The starting design is a 93-residue helical minibinder set against the HutD protein from Pectinatus. Its structures and all effects on binding described here are a model's predictions, presumably reasonable but not measured.

Target sequence: MSAKIISAAECPVAEWGGGTTTQLYIWPHNSQYKDRSFKLRLSSATVTTNVSQFTELTGIDRILMSLDNVITLIHNGQETIKLMPFTAHFFDGADKTISYGCCTDFNVMLKHGAYKNAELFTDDSKNFVLETDCDYFIYVVAGKYKIVDGCKELTLCAGKLLHLDGHSASTVISTVESAKIVICKIEW

Starting binder sequence: LEELIEELRDFADTLASDFRFRFRRLREGGASSEELQQLAESLRRVVHSRFDQFEEYARARLSDEEEAQQLQALIDQAKAAVLELVDRLAAEN

The two are predicted to dock like this:
Amino acid sequence: MSAKIISAAECPVAEWGGGTTTQLYIWPHNSQYKDRSFKLRLSSATVTTNVSQFTELTGIDRILMSLDNVITLIHNGQETIKLMPFTAHFFDGADKTISYGCCTDFNVMLKHGAYKNAELFTDDSKNFVLETDCDYFIYVVAGKYKIVDGCKELTLCAGKLLHLDGHSASTVISTVESAKIVICKIEW
Amino acid sequence: LEELIEELRDFADTLASDFRFRFRRLREGGASSEELQQLAESLRRVVHSRFDQFEEYARARLSDEEEAQQLQALIDQAKAAVLELVDRLAAEN
């Protein structure tokens, strides 16, 4: 199992008129958000304005989760979504989306057609089964998260992103100390 | 109770929106019947999991057993409606 830890405090931060966005992960690693050359981008934003409009991202599928507050999204002036915290919402990046409410969020951007399936969820299970051909990203929102992979122990504080990849067989990871986490699973 | 009923509606509406999007994108990509059925099976599992989570959330917030049973009936109805939507979306042309 290959495990990499990414610290949000060391990640690039973009300031915009209604908040900040921290880019936690981008793949391919040499790709860029501005030219849409990525296949996967993970980010967390702090939205400090009560009303904001999302950048329209043609060809990108999005998954959004609020990490603290209820927010309301309006897509294309027609569809209204009241999004509860820690609930994943899938939508078209090309939508004209207006967001109401301040929050901290977790955002997954995926190039349409570049993946088979994606999930974003919370989990307090004692054991994780890591499937072959999947990437798992675990973001610690609050608390101290401890896991064991056989005899190897990993401890992550809030603001850490754990990337698990590169395995050829199912692996079981045991949770020793649970925390408030968000899990992104990508099947390619 | 009334607040939880409204939350149930919002919860179910979000699932419906997500599922319509997922099927639309898969069809735009030229999905086969088998791929559409695979998505439907995956989404049925999501429905069961998400409604189990909502049931736990709701039960923690209701102490009156009669109100809990009333809400459970509404949850069951909403779950059935969302499952029917998945079946309908998988069958659309």
């Amino acid at each position: 199992m290959s495990a990499k830890i990414i610290s949000a405090a060391e990640c690039p931060v973009a300031e915009w008129g209604g908040g900040t966005t921290t880019q936690l992960y981008i793949w391919p690693h040499n790709s860029q958000y501005k030219d849409r050359s990525f296949k996967l981008r993970l980010s967390s934003a702090t939205v400090t304005t009560n009303v904001s409009q999302f950048t329209e991202l043609t060809g990108i599928d999005r998954i959004l989760m609020s990490l603290d507050n209820v927010i309301t999204l309006i897509h294309n002036g027609q569809e209204t979504i009241k999004l509860m915290p820690f609930t994943a919402h899938f939508f078209d990046g090309a939508d004209k989306t207006i967001s109401y409410g301040c929050c901290t969020d977790f955002n997954v951007m995926l190039k349409h057609g570049a993946y088979k399936n994606a999930e974003l969820f919370t989990d307090d299970s004692k054991n994780f089964v890591l499937e072959t051909d999947c990437d798992y990203f675990i973001y610690v929102v609050a608390g101290k998260y401890k896991i064991v992979d056989g005899c190897k122990e990993l401890t992550l504080c809030a603001g850490k992103l754990l990337h698990l990849d590169g395995h050829s067989a199912s692996t079981v990871i045991s949770t020793v100390e649970s925390a408030k986490i968000v899990i992104c699973k990508i099947e390619w | 109770l009334e607040e939880l009923i409204e939350e149930l509606r919002d919860f179910a509406d979000t699932l419906a929106s997500d599922f319509r999007f997922r099927f639309r994108r898969l069809r735009e990509g030229g999905a086969s019947s088998e791929e559409l059925q695979q998505l439907a099976e995956s989404l049925r599992r999501v429905v069961h999991s998400r409604f189990d989570q909502f049931e736990e959330y709701a039960r923690a917030r209701l102490s009156d057993e009669e109100e809990a049973q009333q809400l459970q009936a509404l949850i069951d109805q909403a779950k059935a409606a969302v499952l029917e939507l998945v079946d309908r979306l998988a069958a659309e042309n």

The binder lays its first helix across a surface made mostly of target strands. At one end, binder Asp10 pairs with target Lys82, followed by binder Thr14 against target Ile81 and His89. In the middle, binder Asp18, Phe21 and Arg22 gather around target Phe90. At the far end, binder Arg25 meets target Asp61 and Asp92. Each variant is compared with the baseline, meaning the best design so far.

## Variant 1: aspartate 18 to phenylalanine

Binder Asp18, in helix 1, lies against target His89 and Phe90, hydrogen bonding to the histidine and to the Phe90 backbone. The phenylalanine variant is predicted to be a compromised binder, so aspartate stays. No reliable pose emerges. A likely reason is that the bulky ring cannot supply the hydrogen bonds this site offers.

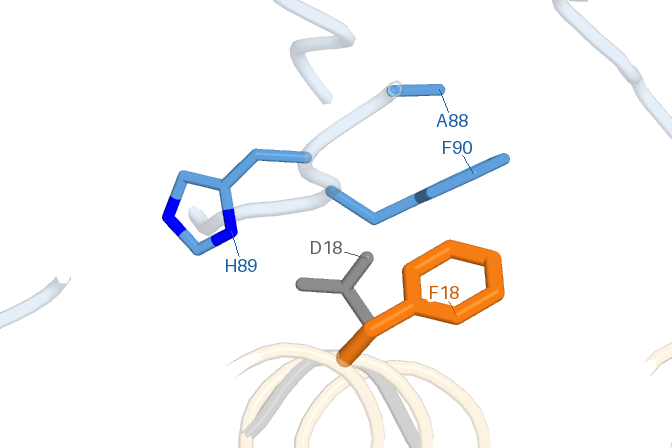
Aspartate 18 to phenylalanine, laid onto the earlier design's pose, with the old side chain in gray, the new one in orange and target Ala88, His89 and Phe90 in blue. These views use one predicted model apiece and draw its polar contacts as dashes; the text follows the consensus of the predictions, so the two can differ.

## Variant 2: arginine 22 to leucine

One turn along, binder Arg22 rests on target Phe90 and hydrogen bonds to target Asn117. With leucine, the design is expected to bind less readily, and the change is dropped. Its placement on the target is uncertain. Leucine offers a nonpolar surface, but probably lacks the reach and polar tip needed here.

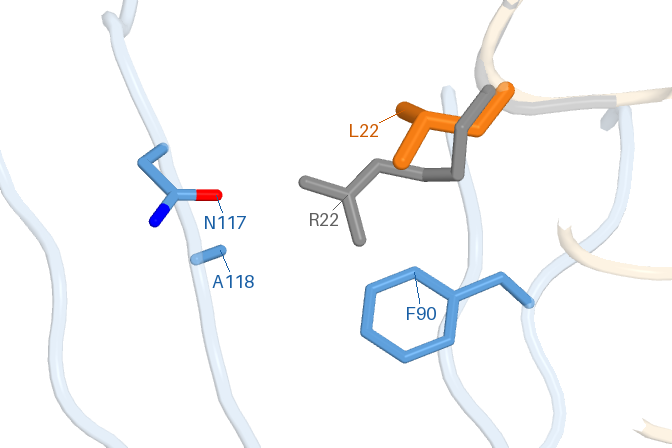
Arginine 22 to leucine, laid onto the earlier design's pose, with target Phe90, Asn117 and Ala118.

## Variant 3: serine 17 to aspartate

Binder Ser17, in helix 1, hydrogen bonds to target Glu79. Predicted binding is impaired with aspartate, so serine remains. The model gives no dependable arrangement, but putting a carboxylate beside a glutamate plausibly trades a hydrogen bond for repulsion.

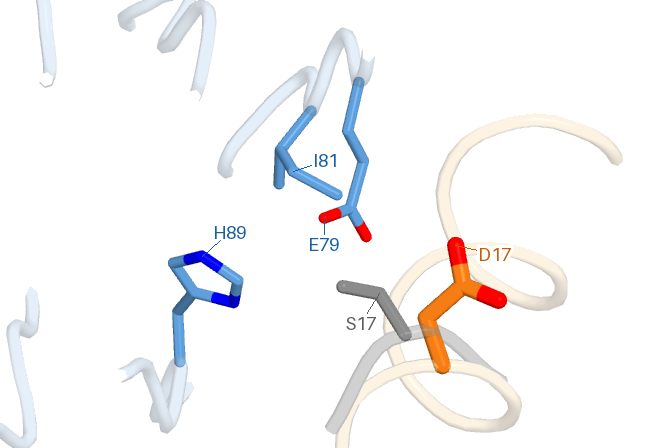
Serine 17 to aspartate, with target Glu79, Ile81 and His89.

## Variant 4: arginine 88 to alanine

Binder Arg88 sits in helix 3 and has no lasting contact with the target. In terms of computed binding, alanine is neither a clear gain nor a clear loss, and the baseline stands. Alanine finds no partner either, suggesting that this side chain matters little to the interface.

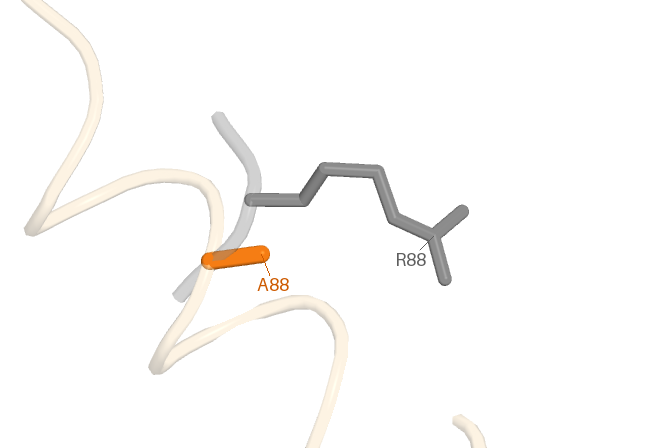
Arginine 88 to alanine, with no target residue close enough to draw.

## Variant 5: alanine 80 to glycine

Binder Ala80, also in helix 3, makes no consistent target contact. The glycine variant is modelled as roughly equivalent to the baseline and is not adopted. It too stays out of the interface. Glycine tends to loosen helices, but no such cost shows in this comparison.

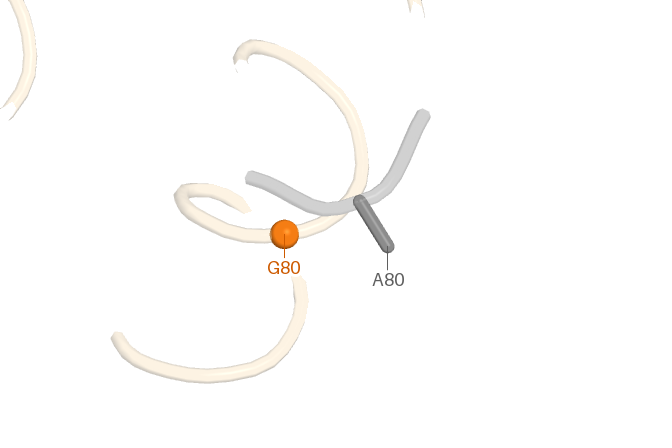
Alanine 80 to glycine, with no target residue within drawing range.

## Variant 6: aspartate 10 to alanine

Binder Asp10, in helix 1, leans on target Lys82 and forms a salt bridge with it. With alanine, the design is predicted to bind more readily and becomes the baseline.

Ala10 still touches the lysine, although the charge pair is gone. Exposed salt bridges often contribute little because water competes for both partners, and alanine favors a helix much more than aspartate does. A steadier binding helix may therefore outweigh the lost attraction.

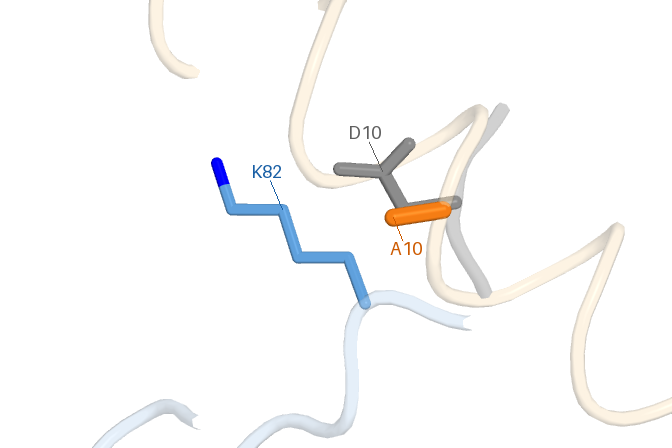
Aspartate 10 to alanine, with target Lys82.

## Variant 7: arginine 25 to glutamine

Binder Arg25, late in helix 1, forms salt bridges with target Asp61 and Asp92 and lies against target His112. Modelled binding is severely impaired with glutamine, so arginine is retained. The variant has no trustworthy pose. Shorter and neutral, glutamine presumably cannot satisfy this acidic patch. Unlike the charge at binder position 10, this one appears central.

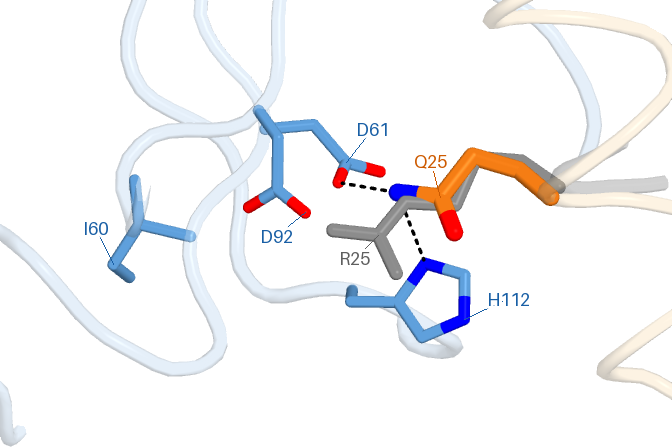
Arginine 25 to glutamine, with target Ile60, Asp61, Asp92 and His112.

## Variant 8: arginine 50 to valine

Binder Arg50, in helix 2, only grazes target Thr87, Ala88, Leu120 and Phe121. For predicted binding, valine is a step backward and is set aside. It keeps no regular contact with the target. Such light contacts hardly explain the loss, though the missing positive charge or valine's poorer fit in a helix may contribute.

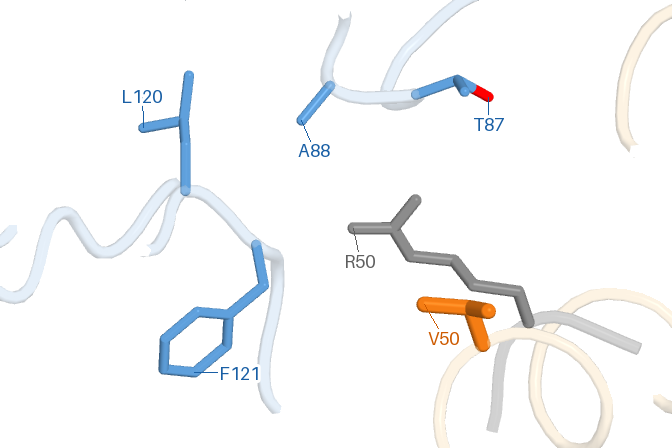
Arginine 50 to valine, with target Thr87, Ala88, Leu120 and Phe121.

## Variant 9: arginine 22 to serine

In the current baseline, binder Arg22 contacts target Phe90 and hydrogen bonds to target Asn117 and the backbone of Ala118. The serine variant is computed to be a badly compromised binder and is discarded. It cannot be placed with confidence. Since neither nonpolar leucine nor small, polar serine substitutes, the site probably needs arginine's combination of length and a charged, hydrogen-bonding tip.

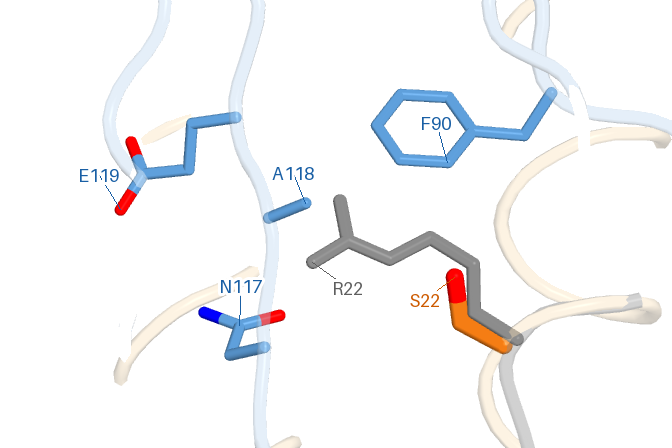
Arginine 22 to serine, with target Phe90, Asn117, Ala118 and Glu119.

## Variant 10: glutamate 56 to arginine

Binder Glu56, in helix 2, has no stable partner on the target. With arginine, the design is expected to bind far more readily, and the change joins Ala10 in the baseline.

Arg56 forms a salt bridge with Asp124 in a target loop. Reversing the charge likely turns an unfavorable neighborhood into an attractive one and gives the binder an anchor outside helix 1.

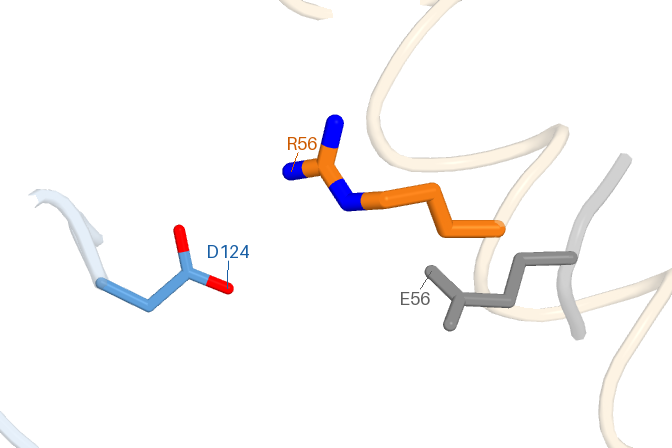
Glutamate 56 to arginine, with target Asp124.

## Variant 11: phenylalanine 11 to tyrosine

Binder Phe11, in helix 1, just brushes target Thr87. Predicted binding is essentially unchanged with tyrosine, so phenylalanine stays. Tyrosine makes the same faint contact, and its added hydroxyl apparently finds nothing useful to bond with.

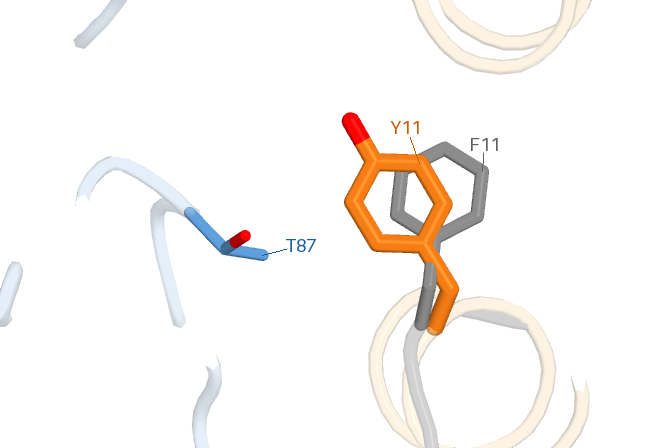
Phenylalanine 11 to tyrosine, with target Thr87.

## Variant 12: phenylalanine 21 to isoleucine

Binder Phe21, in helix 1, nestles against target Asp61, Phe90, Phe91 and Asp92. In terms of modelled binding, isoleucine is a large step backward and is not kept.

Ile21 reaches only target Phe90, and a new hydrogen bond from binder Arg25 to target His112 does not compensate. Hydrophobicity alone seems insufficient: the broad, flat ring covers a surface that a smaller, branched side chain cannot.

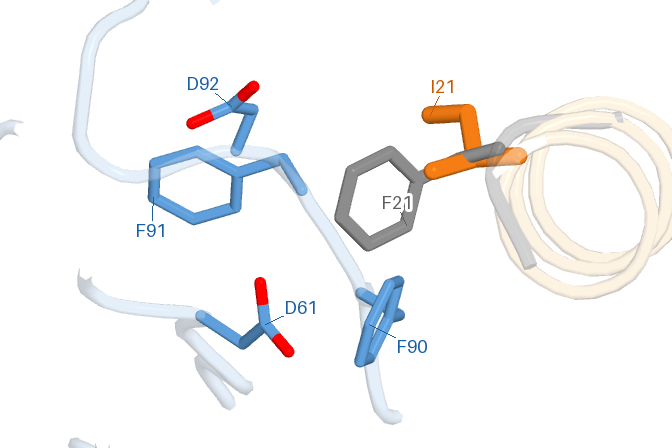
Phenylalanine 21 to isoleucine, with target Asp61, Phe90, Phe91 and Asp92.

## Variant 13: aspartate 18 to phenylalanine

This change now enters a binder carrying Ala10 and Arg56, where Asp18 retains its packing and hydrogen bonds at target His89 and Phe90. The variant is predicted to be a severely compromised binder, and the baseline holds. Again no convincing pose appears, suggesting that gains elsewhere do not remove the need for a compact polar residue here.

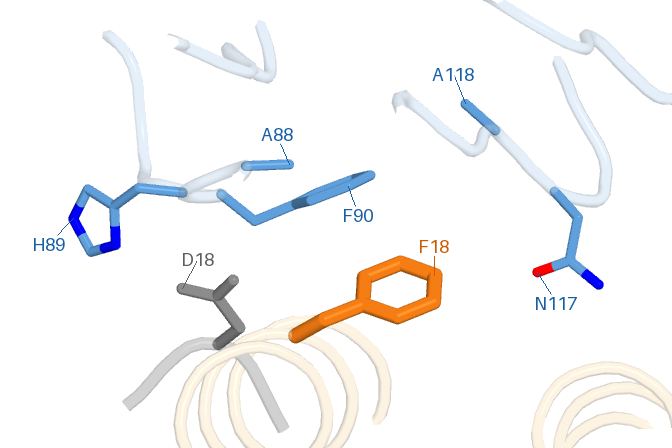
Aspartate 18 to phenylalanine, with target Ala88, His89, Phe90, Asn117 and Ala118.

## Variant 14: aspartate 13 to serine

Binder Asp13, in helix 1, makes only glancing contact with target Ile81. With serine, the design is computed to bind less readily, so aspartate remains. Serine has no persistent target contact, but so small a difference does not explain the result.

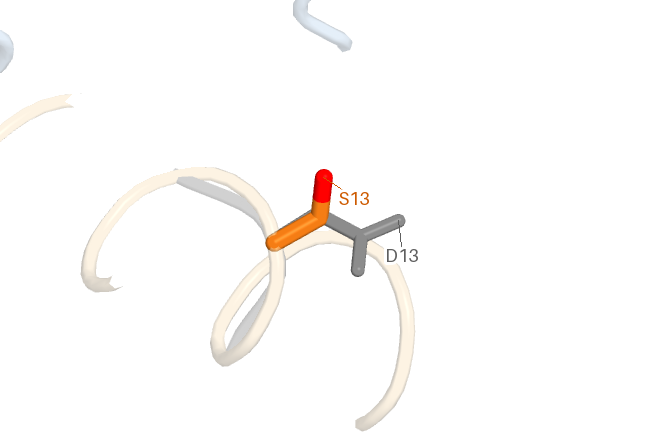
Aspartate 13 to serine, with no target residue near enough to show.

## Variant 15: aspartate 18 to glutamate

Binder Asp18 sits against target His89 and Phe90, hydrogen bonding to the former and to the backbone of the latter. Glutamate keeps the charge and adds a methylene group. Predicted binding is impaired, and the change is dropped.

Glu18 still rests on target Phe90 but loses the hydrogen bonds and the packing on His89. The extra length probably carries the carboxylate out of position.

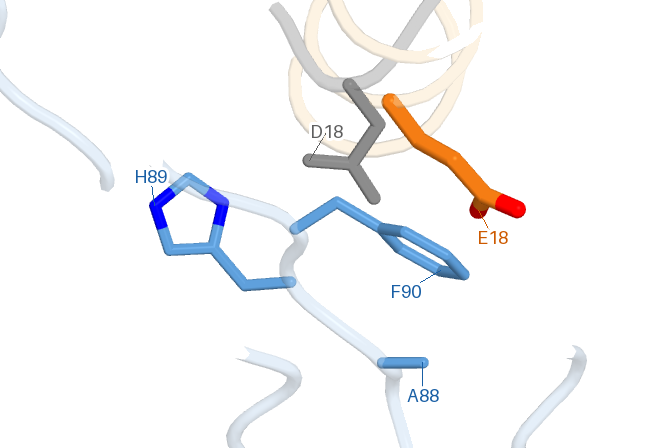
Aspartate 18 to glutamate, with target Ala88, His89 and Phe90.

## Variant 16: aspartate 18 to asparagine

Here binder Asp18, with those same contacts to target His89 and Phe90, becomes a neutral amide of similar size. In terms of predicted binding, this is an improvement over the baseline, and it is carried forward.

Asn18 preserves the aspartate's contacts and adds a hydrogen bond to the backbone of target Ala88. Nearby, binder Arg22 gains a salt bridge with target Glu119. An amide both donates and accepts hydrogen bonds, which likely suits exposed backbone, while retaining the short reach that glutamate and phenylalanine lack. Removing the negative charge may also free Arg22 for its new partner.

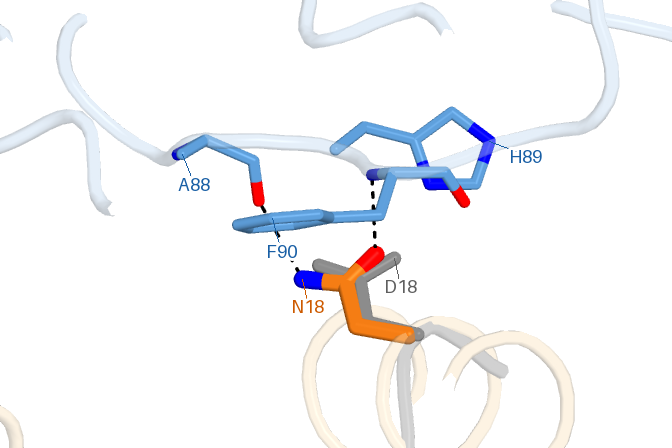
Aspartate 18 to asparagine, with target Ala88, His89 and Phe90.

## The final design and what the target favors

The best design combines aspartate 10 to alanine, glutamate 56 to arginine and aspartate 18 to asparagine. It is predicted to bind far better than the starting design, and its interface is modelled with confidence.

Final binder sequence: LEELIEELRAFADTLASNFRFRFRRLREGGASSEELQQLAESLRRVVHSRFDQFERYARARLSDEEEAQQLQALIDQAKAAVLELVDRLAAEN

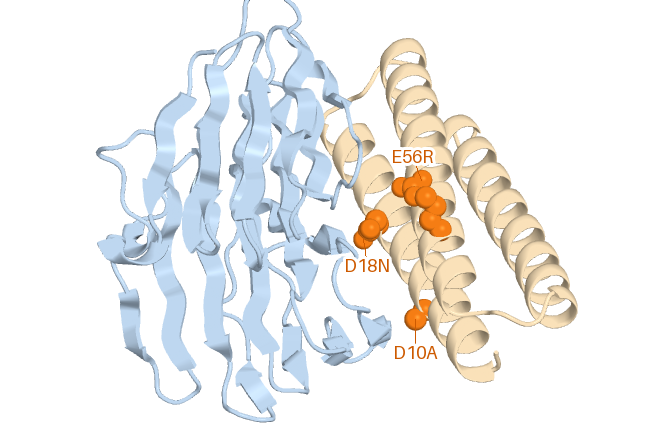
The whole final complex, with the target in pale blue, the binder in pale orange and the side chains that differ from the start as orange spheres.

The predictions favor a helix centered on target His89 and Phe90. Binder position 18 does best with a short amide that bonds to the target backbone, and position 21 with a broad aromatic ring. Arginine is preferred at binder position 22, reaching target Asn117 through Glu119, and at position 25, facing target Asp61 and Asp92. Earlier in the helix, binder Ser17 offers a neutral hydroxyl to target Glu79, and a small alanine serves at position 10, against target Lys82 and Met84. Binder Glu7 and Thr14 add packing, though neither is varied.

Helix 2 is favored as a further source of positive charge. In the final model, binder Arg50 pairs with target Glu119 and binder Arg56 with target Asp124, while binder Gln53 bonds to the backbone of target Thr122. The changes tried in helix 3 make little difference.

The predictions argue against acidic side chains facing the target's carboxylates, shorter neutral replacements for the interface arginines, a longer or bulkier residue at binder position 18, and loss of the ring at position 21. They also prefer aspartate to serine at binder position 13, for reasons the contacts leave open.